Researcher: How does a binder cover exposed leucines and a tyrosine while accommodating the arginines and carboxylates around them? That is the problem this site on a NUDIX domain-containing protein poses.

The target is: MDVASQSRERVADRIQHLEDTYGSFPINQSTLSVPESGYERAVERCENGIADVYVEARNGDDEVLLVRSDDAWEIPRGQATGDESLEAGAKRKLKQMSGVDCEIEGIHQVTILGVRNEDGADEPVYRLLVVFLARCKTPDTANAEAIEWVSSVPDQARP

The starting 93-residue minibinder is: DDEDEEEEEERRFAGLASFALASAFSGGSGMTKSELKSVFSSFGIPPSQINFFLDLFGDDDPFMKALFRMSPEILKKFIKKFKKEFKKMFKNQ

Here is the predicted structure of the unmutated complex.
Amino acid sequence: MDVASQSRERVADRIQHLEDTYGSFPINQSTLSVPESGYERAVERCENGIADVYVEARNGDDEVLLVRSDDAWEIPRGQATGDESLEAGAKRKLKQMSGVDCEIEGIHQVTILGVRNEDGADEPVYRLLVVFLARCKTPDTANAEAIEWVSSVPDQARP
Amino acid sequence: DDEDEEEEEERRFAGLASFALASAFSGGSGMTKSELKSVFSSFGIPPSQINFFLDLFGDDDPFMKALFRMSPEILKKFIKKFKKEFKKMFKNQ
């Protein structure tokens, strides 16, 4: 089975699992046409089962957690590997970036991300981007300089 | 047939080559990743798609190096001039 077919099957399987666990949620698709070097990297990501995960984590005051990244405040994000569940990857990245433990409660939206090689006839490869909704279990300010709690998510921080 | 091939080559050249040529003409004040994201965002690209695009190219990729050599103002001007080609890279609903 080639990487393009494998990537479509993994996306379908992961979406089915998310639907079984969380019910319905918005599903969007975005496909990029890129130079061959970007396509080759996308193929490598798909071979390793990579999915992109974002975590909209809220505390007891309904505030959303932002983390400092690239000189901006952003929703915590990272990549889940093919050897872990999407939820485990999301929790791991949130903990790494903020020190915060969370419980995944649902899904804000899912995007199917496609990449086409603009220089060839290759079939596109696909992976998921999932925006999880989470509740903080242990709000901790140990990384106070690296995190911020806000009552509404700024447009620039939205996924 | 010859015109179709020539137009196709010109479109492809104008898209990717325009970014590379823009970096050659800019004189190289450069920009940060944050500034690049701000420019792309100002044209309506969602942050998650910008992050996805940036992940597709390693830091050593010549295309990315050329892109970051532009100033934000020069990049905005070239995106406006080649808006159709830019939007094709980020096809969304």
């Amino acid at each position: 089975m080639d990487v393009a077919s494998q990537s479509r099957e993994r996306v379908a399987d992961r979406i089915q699992h998310l639907e079984d666990t969380y019910g319905s949620f918005p599903i969007n698709q975005s496909t990029l046409s890129v130079p061959e070097s970007g396509y080759e990297r996308a193929v490598e990501r798909c071979e390793n089962g990579i999915a992109d995960v974002y975590v909209e984590a809220r505390n007891g005051d309904d505030e959303v957690l932002l983390v400092r990244s690239d000189d901006a405040w952003e929703i915590p994000r990272g990549q889940a590997t093919g050897d872990e569940s999407l939820e485990a990857g999301a929790k791991r990245k949130l903990k790494q970036m903020s020190g915060v433990d969370c419980e995944i409660e649902g899904i804000h939206q899912v995007t199917i991300l496609g990449v086409r090689n603009e220089d060839g006839a290759d079939e596109p490869v696909y992976r998921l981007l999932v925006v999880f909704l989470a509740r903080c279990k242990t709000p901790d300010t140990a990384n106070a300089e690296a995190i911020e709690w806000v009552s509404s998510v700024p447009d620039q921080a939205r996924p | 047939d010859d015109e179709d091939e020539e137009e196709e080559e010109e479109r492809r050249f104008a898209g990717l080559a325009s970014f590379a040529l823009a970096s050659a003409f800019s004189g190289g004040s450069g920009m940060t990743k944050s500034e690049l994201k701000s420019v792309f965002s100002s044209f309506g690209i969602p942050p998650s798609q910008i992050n996805f695009f940036l992940d597709l190219f390693g830091d050593d990729d010549p295309f990315m190096k050329a892109l970051f050599r532009m100033s934000p103002e020069i990049l905005k001007k070239f995106i406006k001039k080649f808006k159709k080609e830019f939007k094709k890279m980020f096809k969304n609903q």

Modeller: All structures and outcomes here are computed, and none is confirmed by experiment.

Researcher: What does F52→W/F57→W do to the binder?

Modeller: F52, in helix 4, lies against target L32, L113, V115 and R127, and loop residue F57 against target P35 and G38. Predicted affinity is far lower. No reliable pose emerges; either indole may be too bulky.

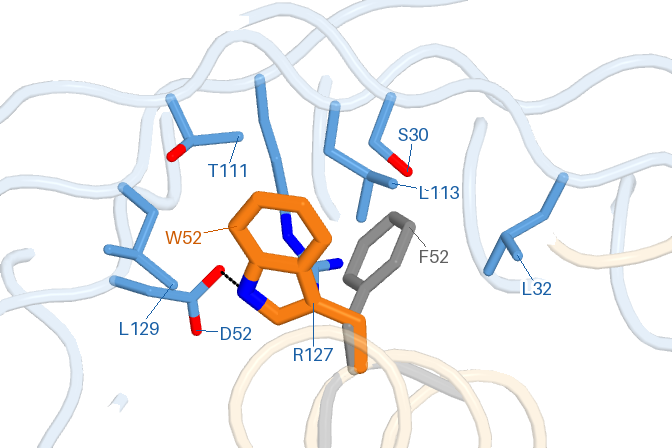
F52→W near target L32, L113 and R127, with the old side chain gray, the new one orange and target residues blue. The close-ups each come from a single predicted structure, whose polar contacts are dashed; some don't hold up in repeat predictions, and the text doesn't count them.

Researcher: And N51→I/F52→Y/F63→Y?

Modeller: Beside F52, binder N51 hydrogen-bonds to target Y54 and touches R77; binder F63 has no steady contact. The mutant is predicted to bind far worse, with no dependable placement. Losing the amide or burying a hydroxyl could be responsible.

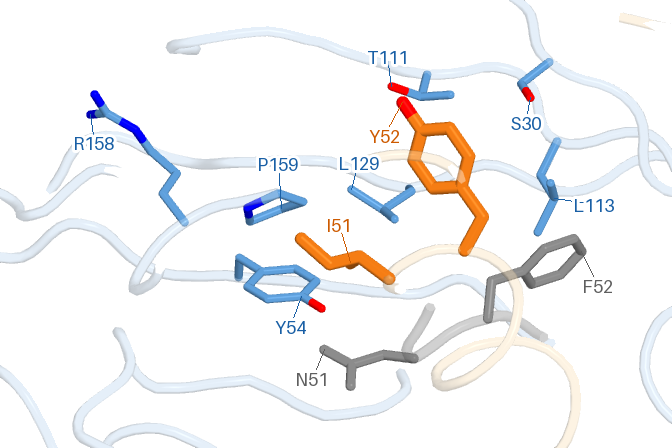
F52→Y and N51→I near target Y54, L113 and L129.

Researcher: What about K33→H/N51→E/D55→T?

Modeller: Besides replacing the partner of target Y54, this changes K33, against target D70, and D55, which grazes target R41 and R45. It is predicted to be severely damaging. Without a credible pose, contacts cannot identify the cause.

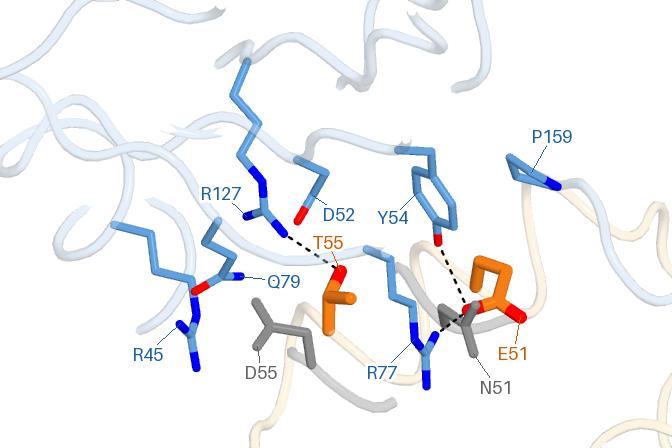
D55→T and N51→E near target R45, Y54 and R77.

Researcher: And F52→Q alone?

Modeller: An amide replaces the ring lying on target L32 and L113. The mutant is far inferior by the score, and its placement is uncertain. This patch probably needs a nonpolar partner.

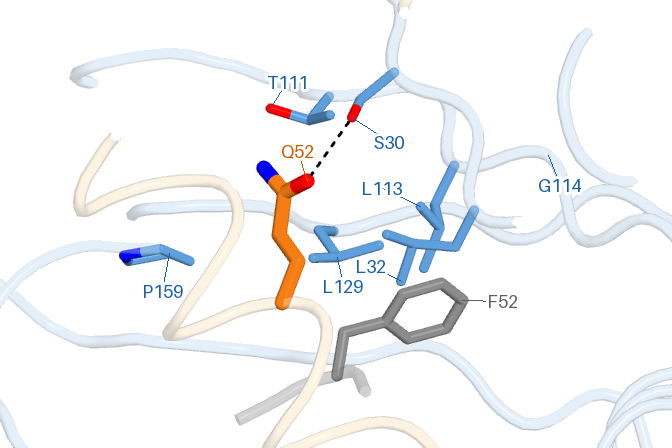
F52→Q near target L32, L113 and L129.

Researcher: What does Q49→V do?

Modeller: Q49, in helix 4, hydrogen-bonds to target S30. The mutation is predicted to be advantageous and gives the new running best. Valine rests against S30, while binder A17 and Q93 gain backbone hydrogen bonds to target E118 and Q29, respectively. A compact side chain may let the binder settle better.

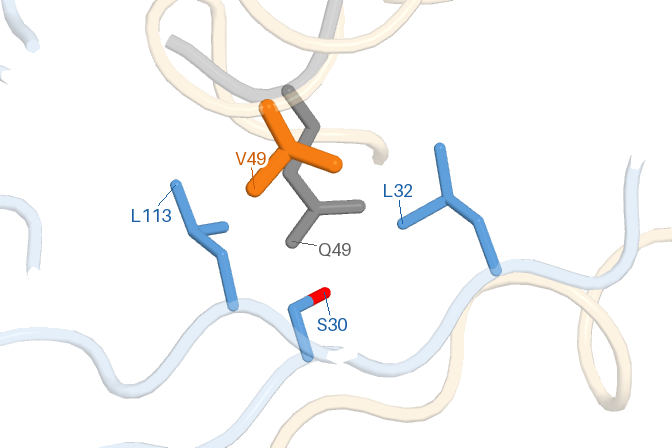
Q49→V near target S30, L32 and L113.

Researcher: And L16→R/P46→M/N51→L on that background?

Modeller: L16 contacts target V34, P35 and E118, P46 brushes target P159, and N51 bonds to target Y54. Predicted affinity is about the same, so the running best stands. R16 only grazes E118, M46 reaches target N28, and L51 touches target Y54 and R77 without the hydrogen bond. Gains and losses may cancel.

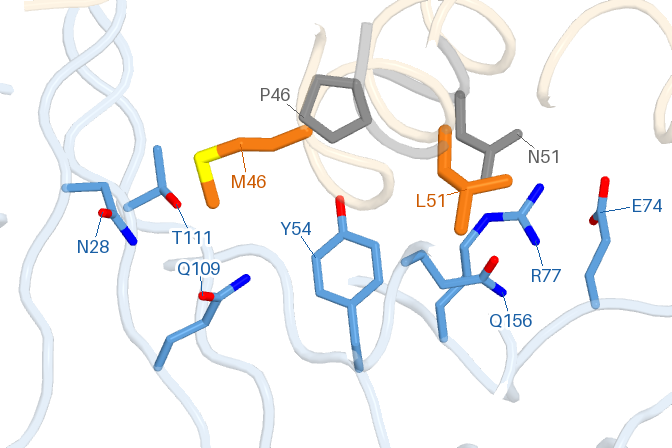
N51→L and P46→M near target N28, Y54 and R77.

Researcher: How about E10→K/F52→V?

Modeller: E10 has no steady contact, and F52 still covers the patch around target L113. This mutant is predicted to bind better, and both mutations are kept. K10 remains unengaged, while V52 meets target L113, R127 and L129. Binder D55 gains a salt bridge to target R45 and a hydrogen bond to Q79. The smaller valine may let helix 4 approach more closely, though its effect is not isolated.

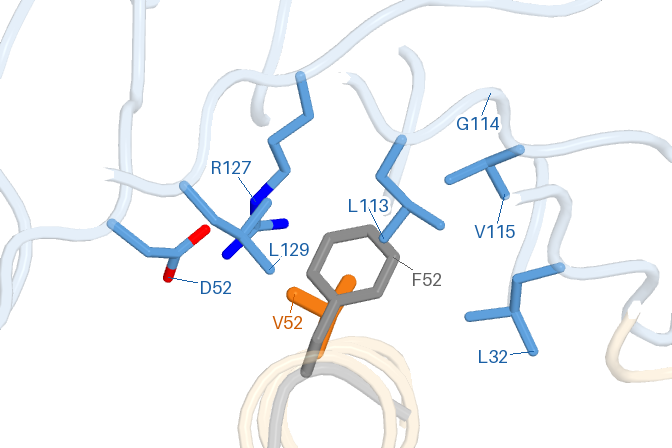
F52→V near target L113, R127 and L129.

Researcher: And S41→K?

Modeller: S41, in helix 3, makes no lasting contact. The mutation is predicted to be tolerated, with little change, and is not kept. Lysine forms a salt bridge and hydrogen bond with target D155, perhaps too exposed to water to add much.

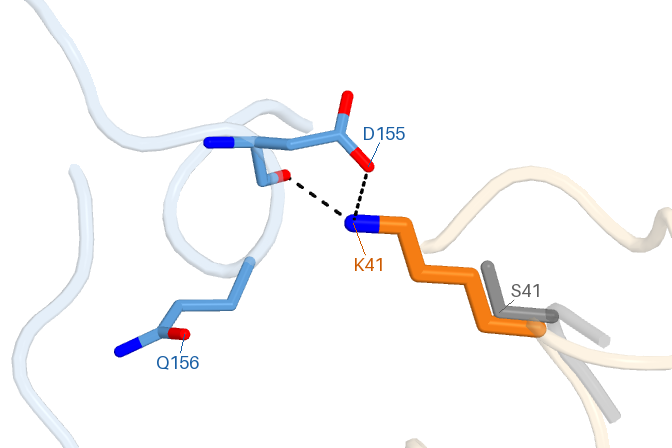
S41→K near target D155 and Q156.

Researcher: What about P47→L/S48→P/L56→V?

Modeller: All lie in helix 4: P47 touches target R158 and P159, S48 target Y54 and P159, and L56 target A42 and V115. Superior by the score, the mutant becomes the running best. L47 meets target A157, P48 adds target L129, and V56 sits on target G38 and A42. Binder R12 also engages target E118 and D119. Proline suits a helix's first turn and may improve the nonpolar fit, but the mutations share the credit.

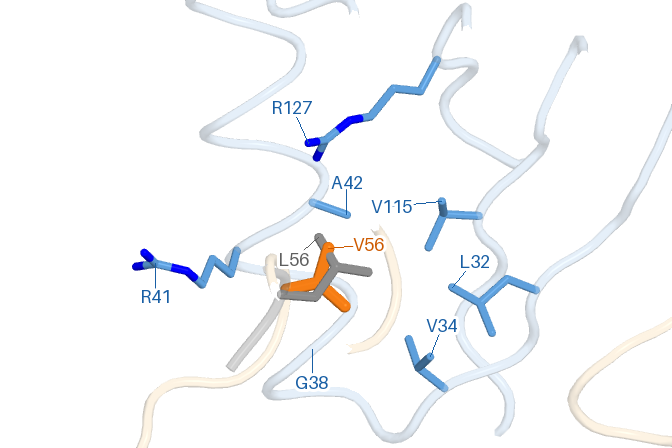
L56→V near target G38, A42 and V115.

Researcher: And F13→Y/N51→D?

Modeller: F13 has no steady partner; N51 still meets target Y54 and R77. Predicted affinity is lower. Y13 stays unengaged, and D51 keeps those contacts while adding a salt bridge to R77, but binder R12 loses target E118. Partly burying a charge may cost more than the bridge returns.

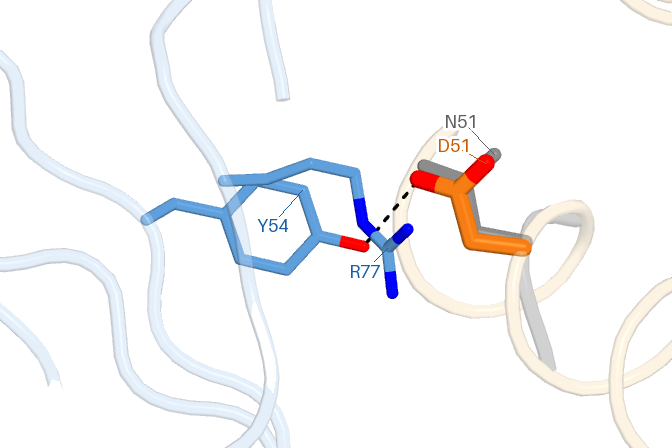
N51→D beside target Y54 and R77.

Researcher: What does M89→I do?

Modeller: M89, in helix 7, pairs backbone to backbone with target S33. The mutant is about level by the score and is not carried forward. That hydrogen bond survives, probably because it needs no particular side chain. Binder F13 gains contacts as R12 loses some.

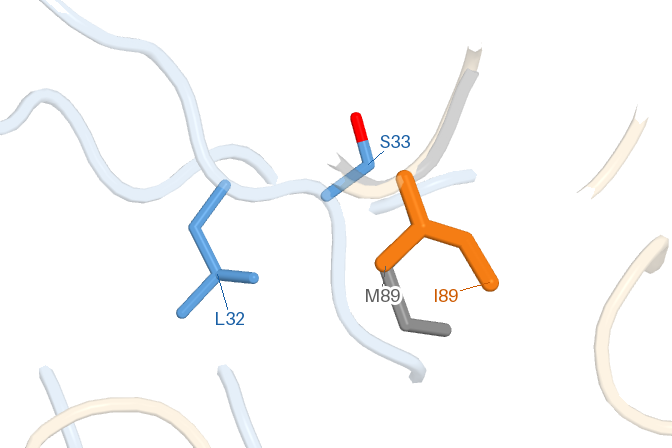
M89→I near target L32 and S33.

Researcher: And P48→L/N51→Y/V52→Y?

Modeller: These residues together cover target Y54, R77, L113, R127, L129 and P159. The combination is predicted to be highly damaging. No trustworthy pose remains, plausibly because the larger side chains overcrowd this helix face.

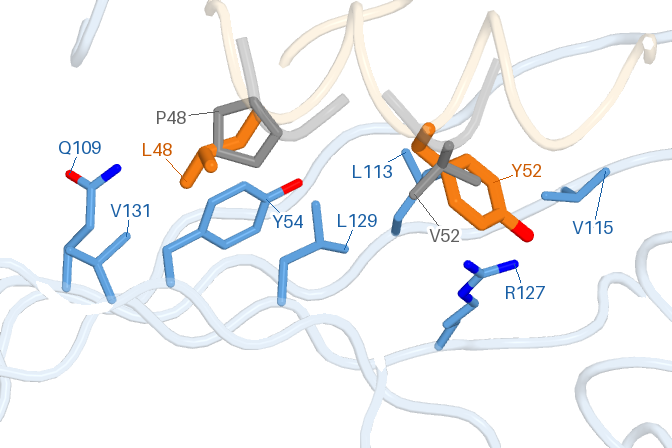
V52→Y and P48→L near target Y54, L113 and L129.

Researcher: How about D55→I/F90→I?

Modeller: D55 now forms salt bridges with target R45 and R127 and bonds to Q79; loop residue F90 leans on target L32. Predicted affinity is far lower, with no settled pose. Removing the arginines' counter-charge is a likely cause, though losing the ring may also matter.

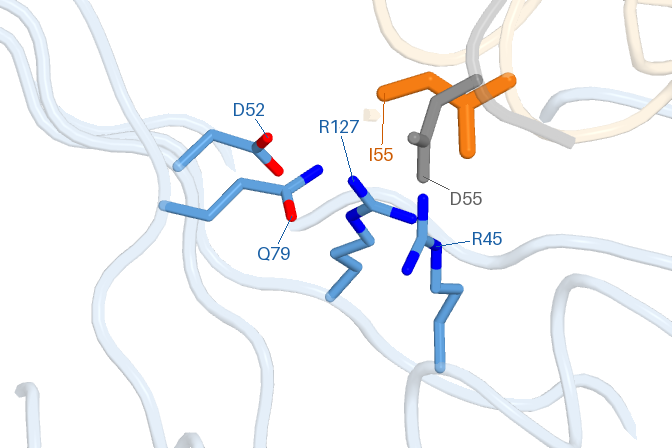
D55→I, laid onto the earlier design's pose, near target R45, Q79 and R127.

Researcher: And E9→I?

Modeller: E9, in helix 1, has no steady target contact. The mutant is predicted to bind worse. Isoleucine finds no partner either, so local contacts do not explain it, although binder R12 and A14 lose interactions.

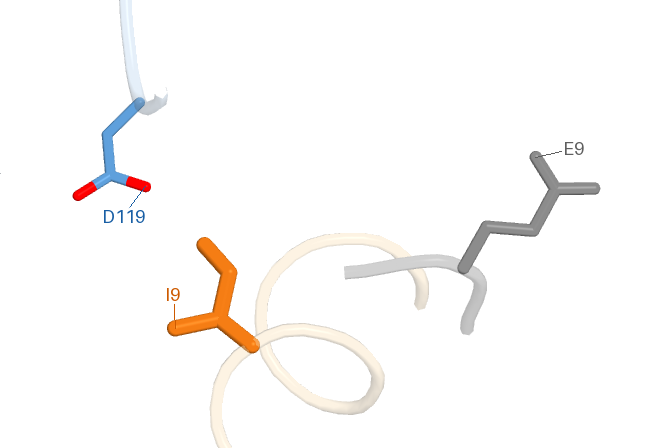
E9→I with target D119, the old binder laid onto the new pose.

Researcher: What about S34→P/V49→T/K88→G?

Modeller: S34 skims target D71 and A72, V49 now rests on target L113, and K88 brushes target S33. By the score, this is far inferior. P34 settles against A72, G88 still brushes S33, T49 only grazes target L113 and L129, and binder R12 loses target E118. Polarity at 49, or helices unsettled by proline and glycine, could explain it.

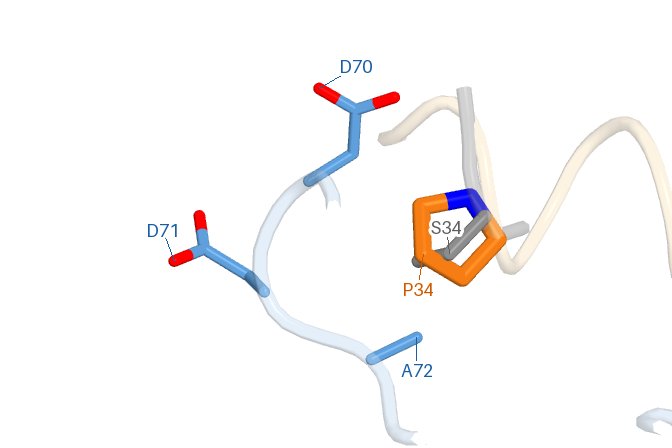
S34→P near target D70, D71 and A72.

Researcher: And P48→L alone?

Modeller: P48 nestles against target Y54, L129 and P159. The mutation is predicted to be damaging. Leucine keeps those partners and adds target T111, but binder R12 loses its salt bridges to target E118 and D119. The extra bulk may shift the binder.

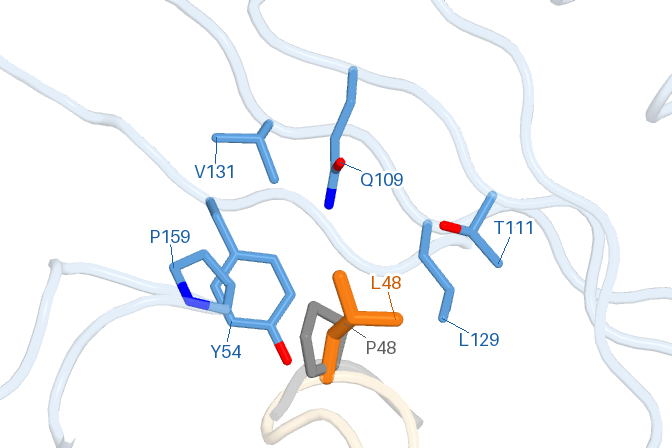
P48→L near target Y54, T111, L129 and P159.

Researcher: Which design is best overall?

Modeller: The one carrying E10→K/P47→L/S48→P/Q49→V/F52→V/L56→V, which is predicted to bind far better than the start, with a confidently modelled interface.

Its sequence is: DDEDEEEEEKRRFAGLASFALASAFSGGSGMTKSELKSVFSSFGIPLPVINVFLDVFGDDDPFMKALFRMSPEILKKFIKKFKKEFKKMFKNQ

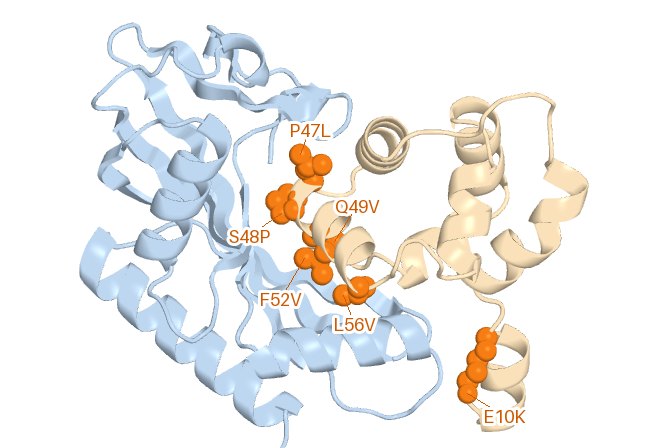
The final complex, with the target pale blue, the binder pale orange and side chains that differ from the start as orange spheres.

Researcher: So what does this target want from a binder?

Modeller: The predictions favor compact nonpolar side chains along helix 4: proline at 48 and valines at 49, 52 and 56, facing target Y54, L113, L129 and A42. Around them, they favor a neutral residue at 51, aspartate at 55 for target R45 and R127, and arginine at 12 for target E118 and D119. Binder F53, F57 and F90 cover target L32 and P35, while the backbone at binder 89 and 91 pairs with the target strand.

They disfavor tryptophan, tyrosine or glutamine at 52 and leucine at 48. Mutants with an acid at 51 or without the acid at 55 also fare badly, though always alongside other mutations. An added salt bridge or contact does not by itself raise predicted affinity.